# Tuning an antibody Fv against an Lsr2 family protein

The target, an Lsr2 family protein from Actinomycetota: MARKTQVILTDDIDGSEATGTVRFALDGVSYEIDLNDENAQRMRDQLNEWTGKARRVGGRRNTGARSSSSDAGKVRAWAKENGYEVSDRGRVSKEVREAYYAAH

The starting Fv, with VH and VL each numbered sequentially: VH: EVQLVESGGGLVQPGGSLRLSCAASGFTFRLFFMNWVRQAPGKGLEWVGEILTKRRSYTTHYAESVKGRFTISRDDSKNSLYLQMNSLKTEDTAVYYCARANRRVSRHPGVGPHDAPWGQGTTVTVSS VL: DIVMTQTPLSLSVTPGQPASISCKSSQSLLVDEKYLLLNWVLQKPGQSPQRLIYEASYRFSGVPDRFSGSGSGTDFTLKISRVEAEDVGVYYCMQWADLPTFGQGTKLEIK

Predicted starting complex, target first:
């Protein structure tokens, strides 16, 4: 008989079943926490005032080597939505690429 | 503030039936897997069965000793867990506890949730 | 079913001295090459059971740090570094790698 218990992840706050993972950092320390949908939404709602007033920054600098031609289109579209000045074609600046990957 | 309160125990003849209830409060009952565990007089603990959540289709599992005779159900709107016991035998004589089930792992050990208390139990006596 | 065997079945300890309880499983409790699916449970006299240790070695919140668990695969140990009067009761190991089963219990007494 080859019966095994299916591994079920625990919500780190209330002990119910976790359905996903939220990752965050504070003062240069990275964290991750497993949460059910309700607790994940609660955490995001609680942080909304702070993130809404904060300047978004990337966790990586000067990542041009990770940009590819397929990624350039996605980065360019995102940049236009987020108020960066970019052309419809051509290279995407390192600053814009870094902002994109920090957000994703 | 988490509370589990079992009820419905009593004296019953072999071959009879009995339905136990467990009233839950202080936590979001519908999100938790639940167990029944029993303890015969002077004996150790024996797992009886479990019921999972709606997300898991209310799946149930039973110990071989009770399979086919016992049925676990839950009513999430009433925060209640049930154990229907049919074709009772003298060896089913025990204190019956409800508890949150052990079906989880933590990827972040060392910051574990508080243990939930078990209920105080309800006594079932099966004798002629 | 996975059989859980505890030794000793009874233990008398002088207050302040260490205690050690062994639990062996008939099959490995290691799942996904990472998780040891074994818990320790204490039942104090006249009380409902309470959980002490999850995943072989991690204390539930509120459990004193004099309790520690260790083990691998099929061999597990619960240690109490300094036994106190409130530690009296029956200790059970329990596995949930398959359908849950308990050990026979180890009764701890103060002498």
């Amino acid at each position: 008989m080859a019966r095994k218990t299916q591994v079920i992840l625990t919500d780190d706050i209330d002990g119910s079943e976790a359905t996903g993972t939220v990752r965050f950092a504070l003062d240069g320390v990275s964290y991750e926490i497993d949460l059910n949908d309700e607790n994940a939404q609660r955490m995001r709602d609680q942080l909304n005032e702070w993130t809404g007033k904060a300047r978004r920054v990337g966790g990586r600098r000067n990542t041009g080597a990770r940009s590819s031609s397929s990624d350039a289109g996605k980065v360019r579209a995102w940049a236009k939505e987020n108020g960066y000045e970019v052309s419809d074609r051509g290279r995407v600046s390192k600053e814009v690429r870094e902002a994109y990957y920090a957000a994703h | 503030e988490v509370q589990l309160v079992e009820s419905g125990g009593g004296l019953v003849q072999p071959g009879g039936s009995l339905r136990l209830s467990c009233a839950a409060s202080g936590f979001t009952f519908r999100l938790f897997f639940m167990n029944w565990v029993r303890q015969a007089p002077g004996k150790g603990l024996e797992w009886v069965g479990e019921i999972l959540t709606k997300r898991r289709s209310y799946t149930t599992h039973y110990a071989e000793s009770v399979k086919g005779r016992f049925t676990i159900s839950r009513d999430d709107s009433k925060n209640s867990l049930y154990l229907q016991m049919n074709s009772l035998k003298t060896e089913d004589t025990a204190v019956y506890y409800c508890a949150r089930a052990n079906r989880r792992v933590s990827r972040h050990p060392g910051v574990g949730p508080h243990d939930a208390p078990w209920g105080q139990g309800t006594t079932v006596t099966v004798s002629s | 079913d996975i059989v859980m065997t505890q030794t000793p079945l009874s233990l008398s300890v002088t207050p302040g001295q260490p205690a050690s309880i062994s639990c062996k499983s008939s099959q490995s409790l290691l799942v996904d090459e990472k998780y040891l699916l074994l818990n320790w449970v204490l039942q104090k006299p006249g009380q409902s059971p309470q959980r002490l240790i999850y995943e072989a070695s991690y204390r539930f919140s509120g459990v004193p740090d004099r309790f520690s668990g260790s083990g691998s695969g099929t061999d597990f140990t619960l240690k109490i570094s300094r036994v106190e009067a409130e530690d009296v009761g029956v200790y059970y190991c329990m596995q949930w790698a398959d359908l849950p089963t308990f050990g026979q219990g180890t009764k701890l007494e103060i002498k």

Every structure and every effect on binding described here comes from computation, not from an experiment.

## Design 1: VH L31I

VH L31I changes the branching of a CDR-H1 side chain that only brushes target S16, E17, N36 and E38. Predicted affinity comes back flat, so the starting Fv remains the incumbent, the best design so far and the base for the next.

The isoleucine rests against target S16, and elsewhere VH H108 loses its hydrogen bond to target E32. Two such similar hydrophobic side chains probably serve equally well here.

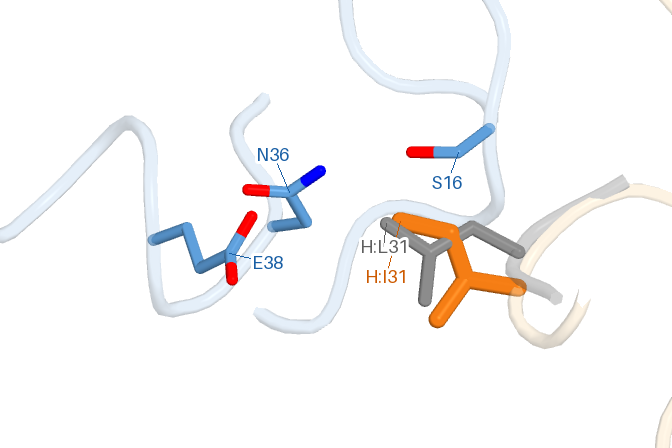
VH L31I beside target S16, N36 and E38, with the old side chain in gray, the new one in orange and target residues in blue. Dashes in these pictures mark polar contacts in a single prediction; a bond that most other predictions lack is treated as absent in the text.

## Design 2: VH F32L and P113A

VH F32L removes a CDR-H1 ring that lies against target D14, G15 and S16, while VH P113A replaces a CDR-H3 proline that grazes target G15. Relative to the incumbent, the pair makes the predicted interaction neither stronger nor weaker.

The leucine reaches only target S16, and the alanine has no lasting contact. VH H108 again lets go of target E32, but VH R100 gains a hydrogen bond to the backbone of target D14, which may offset the losses.

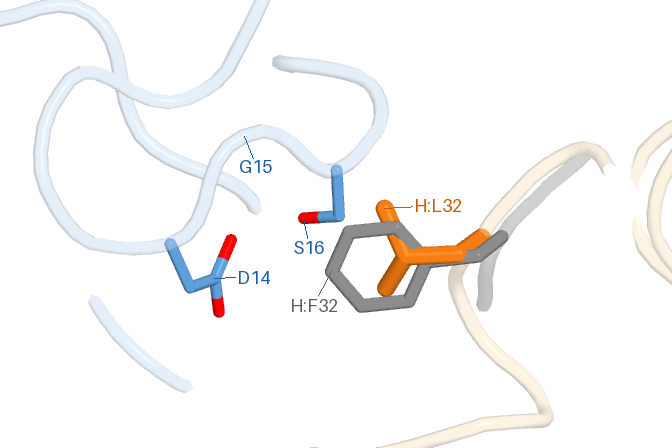
VH F32L with target D14, G15 and S16.

## Design 3: VH P113L

VH P113L puts a larger hydrophobic residue in place of the proline near target G15. The modelled interface is likely as good as the incumbent's, and no better.

The leucine merely skims target T10. VH R55 and R104 pick up contacts along target G15 to E17, while VH H108 loses its bond to target E32. The proline itself seems to contribute little.

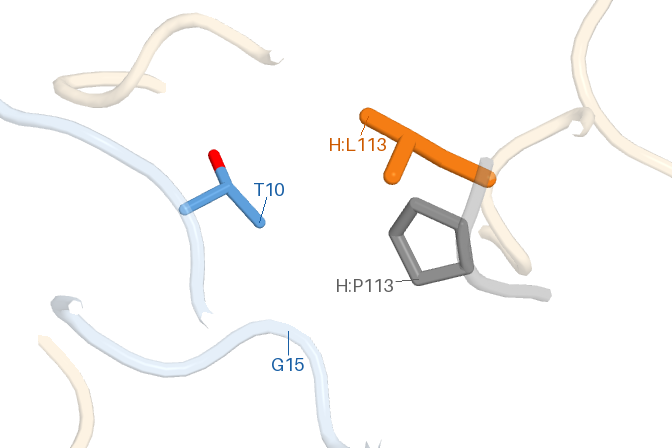
VH P113L with target T10 and G15.

## Design 4: VH V105K

VH V105K brings a positive charge to a CDR-H3 position where valine nestles against target V7 and hydrogen-bonds, backbone to backbone, with target T10. The replacement is predicted to disfavor complex formation.

No reliable bound structure emerges. One plausible reason is that a long, charged lysine is costly to bury against the nonpolar target V7.

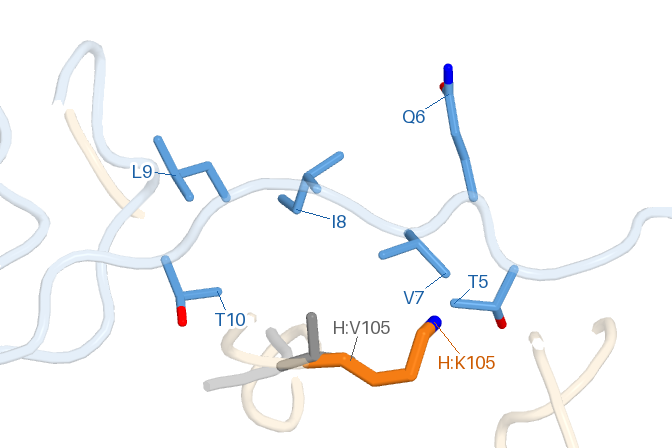
VH V105K with target residues T5 through T10.

## Design 5: VH V105L and H108N

VH V105L keeps the neighbor of target V7 hydrophobic. VH H108N, also in CDR-H3, replaces a histidine that hydrogen-bonds to target D12 and E32 and leans on target E32 and I33. This binder is expected to be on par with the incumbent.

Leucine preserves the valine's packing and backbone bonds, suggesting that the site accepts a larger aliphatic group. Asparagine holds no stable contact, so the histidine's interactions may be dispensable, unless the leucine compensates.

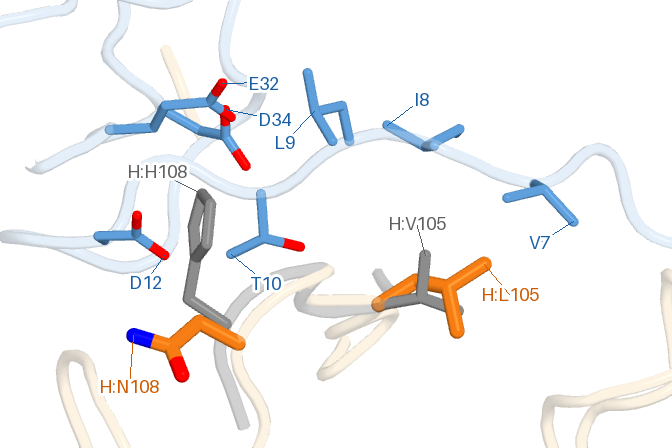
VH V105L and H108N with target V7 through T10, D12, E32 and D34.

## Design 6: VH R56Y and P113E

VH R56Y removes a CDR-H2 arginine that forms a salt bridge with target E17, and VH P113E puts an acid at the position grazing target G15. Predicted affinity goes down.

The complex is too uncertain to read contacts from. Losing the salt bridge could hurt, as could adding negative charge near an acidic stretch of the target.

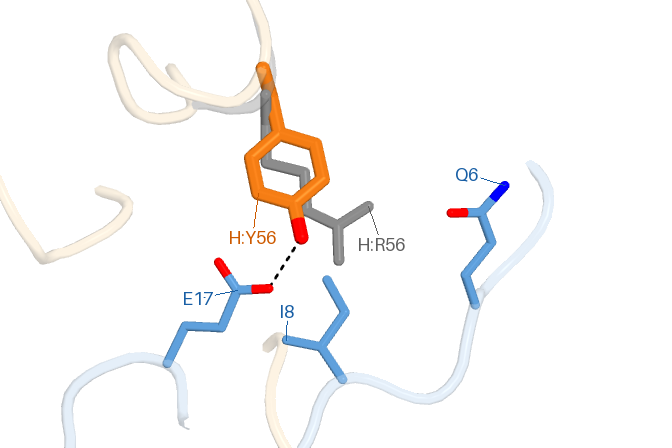
VH R56Y with target Q6, I8 and E17.

## Design 7: VH R56G and VL D32T

VH R56G deletes the same side chain paired with target E17, while VL D32T replaces a CDR-L1 aspartate in faint contact with target V7. The computed interaction is weaker than the incumbent's.

Again the binding geometry is unresolved. Glycine cannot form the salt bridge and may loosen the loop, though the VL replacement could share the blame.

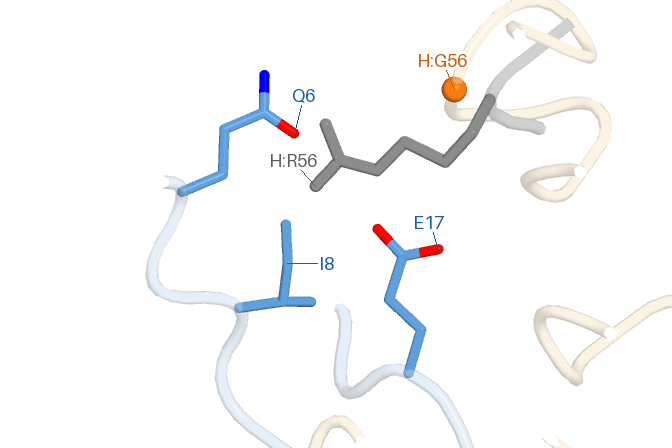
VH R56G with target Q6, I8 and E17.

## Design 8: VH F32R and R56Y

VH F32R swaps the ring over target D14, G15 and S16 for arginine, and VH R56Y removes a charged partner of target E17. The modelled interface is likely worse than the incumbent's.

There is no trustworthy arrangement to inspect. All three designs lacking VH R56 fall behind, which points to its salt bridge, although each carries a second replacement.

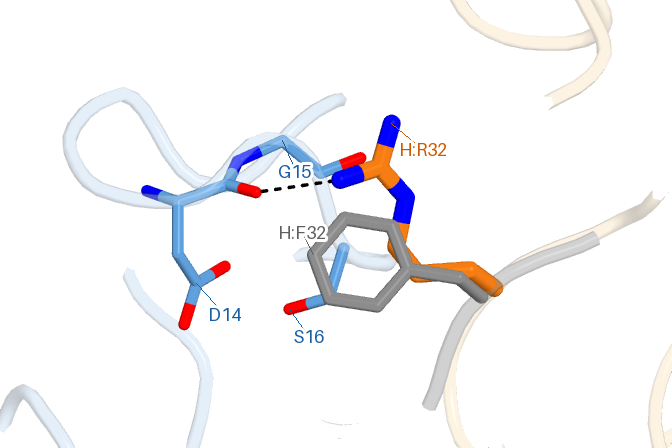
VH F32R with target D14, G15 and S16.

## Design 9: VH F33H

VH F33H places a smaller, more polar ring in CDR-H1, where phenylalanine presses against target I8. The prediction is that this disfavors complex formation.

The model cannot place the binder with confidence. Histidine is probably a poorer match for the purely hydrocarbon side chain of target I8.

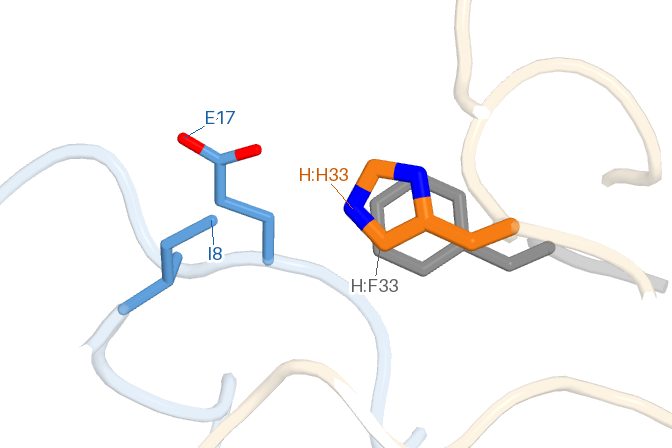
VH F33H with target I8 and E17.

## Design 10: VH R103S

VH R103S shortens a CDR-H3 residue that makes only glancing contact with target T5, Q6 and I8. The result is predicted to bind about as well as the incumbent.

Serine just reaches target I8. VH R104 gains contacts with target I8, G15 and S16, and VH H108 loses its bond to target E32. The charge of VH R103 appears to matter little, perhaps because it forms no salt bridge with the target.

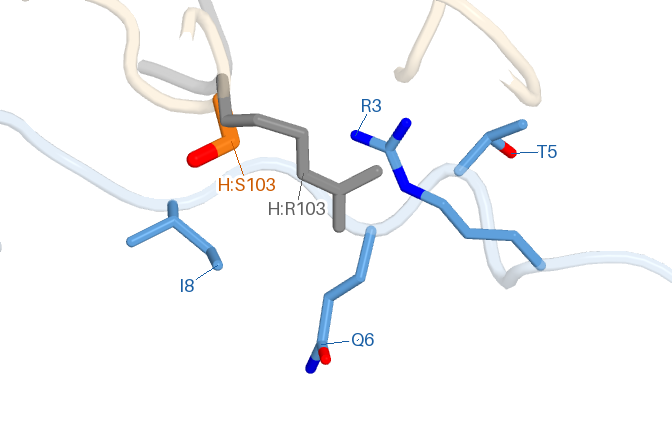
VH R103S with target R3, T5, Q6 and I8.

## Design 11: VH V105I and VL A97Q

VH V105I adds a carbon beside target V7. VL A97Q enlarges a CDR-L3 residue whose backbone hydrogen-bonds to target T5. Predicted affinity stays level, and the starting Fv is still the incumbent.

Isoleucine keeps the valine's contacts, consistent with an aliphatic preference. Glutamine retains a bond to target T5 but loses the backbone-to-backbone pairing. Target E32 trades its hydrogen bond with VH H108 for a salt bridge with VH R107.

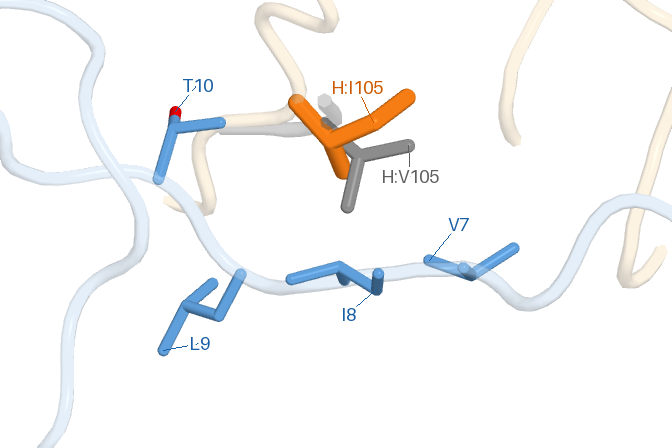
VH V105I with target V7, I8, L9 and T10.

## Design 12: VH N102Q and P113T

Both replacements lie in CDR-H3: VH N102Q lengthens a residue with no stable target contact, and VH P113T replaces the proline grazing target G15. Relative to the incumbent, they make the predicted interaction stronger, and both are carried forward.

Neither new residue holds on to the target, so their own contacts do not explain the gain. VH R104 now lies against target I8 and E17 and bonds to the backbone of target G15, while VH H108 releases target E32. The loop may settle more favorably, but similar shifts bring no benefit in designs 3 and 10.

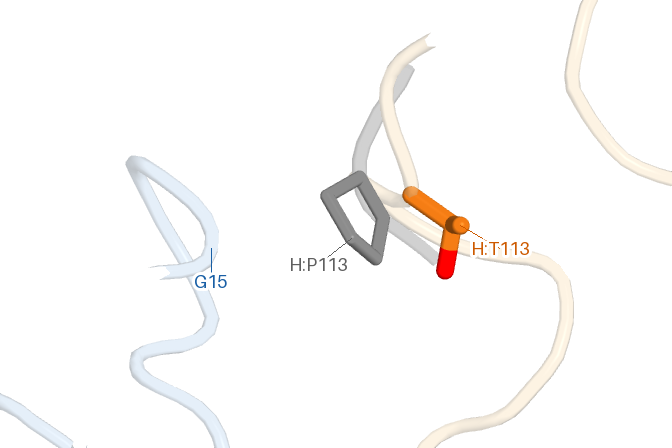
VH P113T with target G15.

## Design 13: VH T53S and R107Y

VH T53S trims a CDR-H2 residue that brushes target E17. VH R107Y replaces a CDR-H3 arginine that rests on target L9, hydrogen-bonds to target T21 and forms salt bridges with target E32 and D34. The computed interface likely falls short of the incumbent's.

Serine still brushes target E17. Tyrosine sits against target L9 and D34, but the hydrogen bond and both salt bridges are gone. That loss is the likelier cause, and new contacts from VH R103 and VL L99 to target K4 apparently do not repay it.

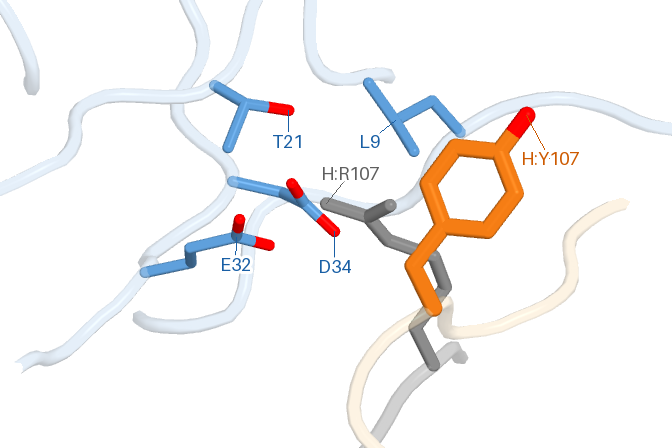
VH R107Y with target L9, T21, E32 and D34.

## Design 14: VH R104F

VH R104F introduces a ring in CDR-H3, where arginine stretches across target I8, T10, S16 and E17 and bonds to the backbone of target G15. It is predicted to favor complex formation, and this design becomes the incumbent.

Phenylalanine covers the same four residues. The bond to target G15 disappears, as does one from VH V105 to target T10. The position seems to reward surface coverage, which a rigid ring provides without the cost of burying a charge.

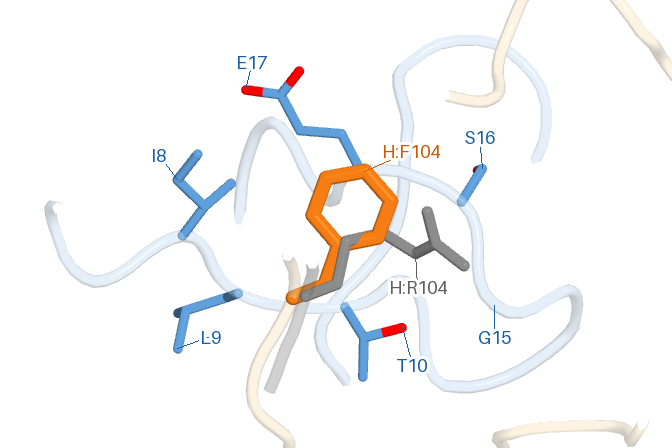
VH R104F with target I8 through T10 and G15 through E17.

## Design 15: VH L52G and VL W96Y

VH L52G removes a CDR-H2 side chain, and VL W96Y shrinks a CDR-L3 ring. Neither residue has a lasting target contact in the incumbent, although the tryptophan touches target T5 in the starting Fv. The pair is expected to make a poorer binder.

The new residues also stay off the target. VH H108 gains packing against target E32, but VH F33 loses its packing against target I8, as does VH R55 against target E17. One or both of the original side chains may support the loops that make contact.

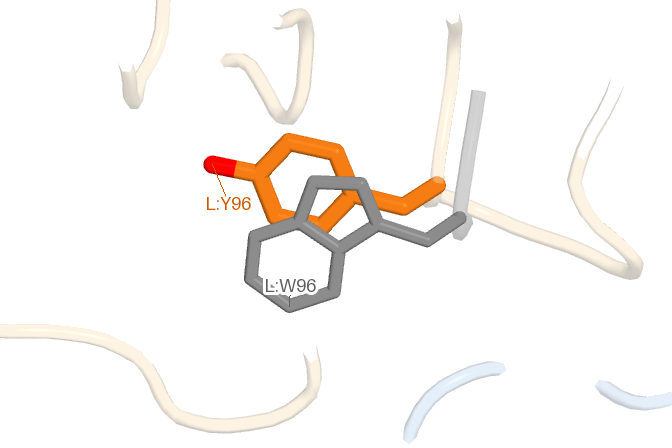
VL W96Y, with no target residue near enough to be drawn.

## Design 16: VH A101L and VL D32E

VH A101L enlarges a CDR-H3 residue with no stable target contact, and VL D32E lengthens the acid that grazes target V7. Predicted affinity goes up, and both replacements join the incumbent.

Glutamate lies against target Q6 and hydrogen-bonds to the backbone of target V7, while neighboring VL V31 also meets target Q6. The extra reach is an appealing explanation, but the leucine, though still off the target, could help by bracing its loop.

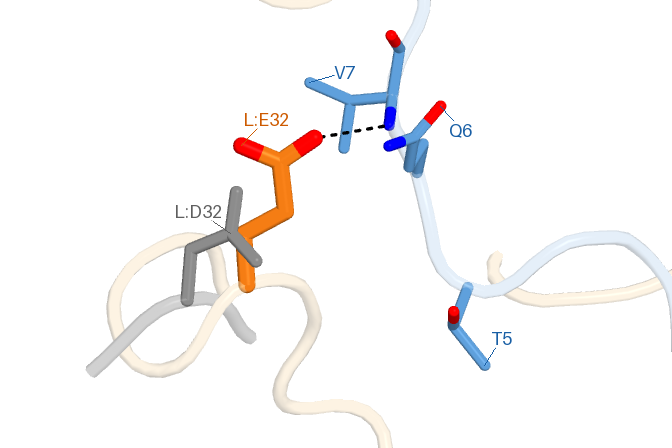
VL D32E with target T5, Q6 and V7.

## Design 17: VH V105N and G112Y

VH V105N puts a polar amide where valine touches target V7 and pairs with the backbone of target I8 and T10. VH G112Y adds a ring to a CDR-H3 position that skims target D12. Relative to the incumbent, the predicted interaction is weaker, so neither is kept.

Asparagine retains the valine's contacts, tyrosine leans on target D12, and VL E32 gains packing against target V7, while VH R56 slips off target I8. These contacts do not clearly explain the decline. Burying an amide beside target V7 or losing glycine's flexibility could be responsible.

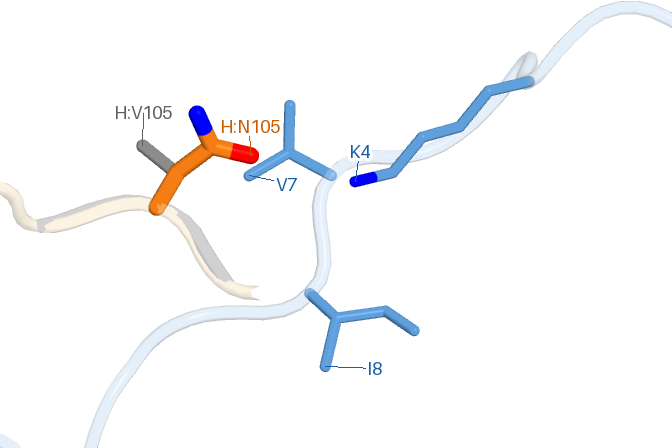
VH V105N with target K4, V7 and I8.

## The best design

Design 16 is the overall best, carrying VH A101L, N102Q, R104F and P113T with VL D32E. It is predicted to bind far better than the starting Fv, and its modelled interface is moderately confident.

Its sequence: VH: EVQLVESGGGLVQPGGSLRLSCAASGFTFRLFFMNWVRQAPGKGLEWVGEILTKRRSYTTHYAESVKGRFTISRDDSKNSLYLQMNSLKTEDTAVYYCARLQRFVSRHPGVGTHDAPWGQGTTVTVSS VL: DIVMTQTPLSLSVTPGQPASISCKSSQSLLVEEKYLLLNWVLQKPGQSPQRLIYEASYRFSGVPDRFSGSGSGTDFTLKISRVEAEDVGVYYCMQWADLPTFGQGTKLEIK

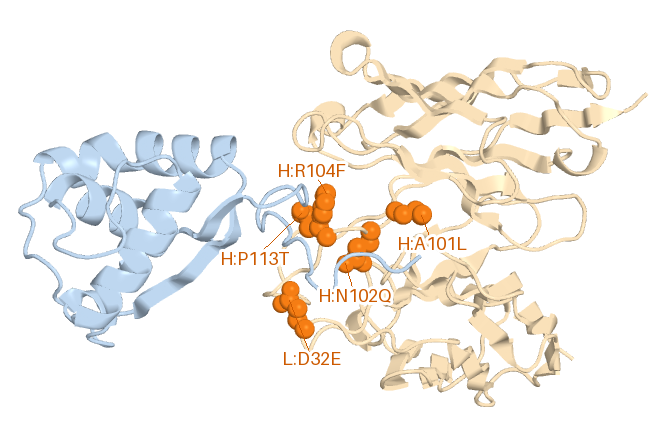
The whole final complex, with the target in pale blue, the binder in pale orange and side chains that differ from the start as orange spheres.

## What this target wants from a binder

The predictions favor nonpolar side chains along target V7 to T10: phenylalanine at VH 33 and VH 104, both against target I8, and an aliphatic residue at VH 105, whose backbone pairs with the target's. Valine, leucine and isoleucine all appear acceptable there.

Around that center, they favor arginines that meet target acids. VH R55 and R56 pair with target E17, and VH R107 with target E32 and D34. VH R30 also reaches target E38, though neither it nor VH R55 is tested by replacement. On the VL side, glutamate at position 32 reaches target Q6 and the backbone of target V7. It is favored together with VH L101, just as VH Q102 and T113 are favored only as a pair.

The predictions argue against lysine at VH 105 and histidine at VH 33. Less directly, the paired replacements caution against removing VH R56 or R107, combining a polar VH 105 with a bulky VH 112, or shrinking VH L52 and VL W96 together.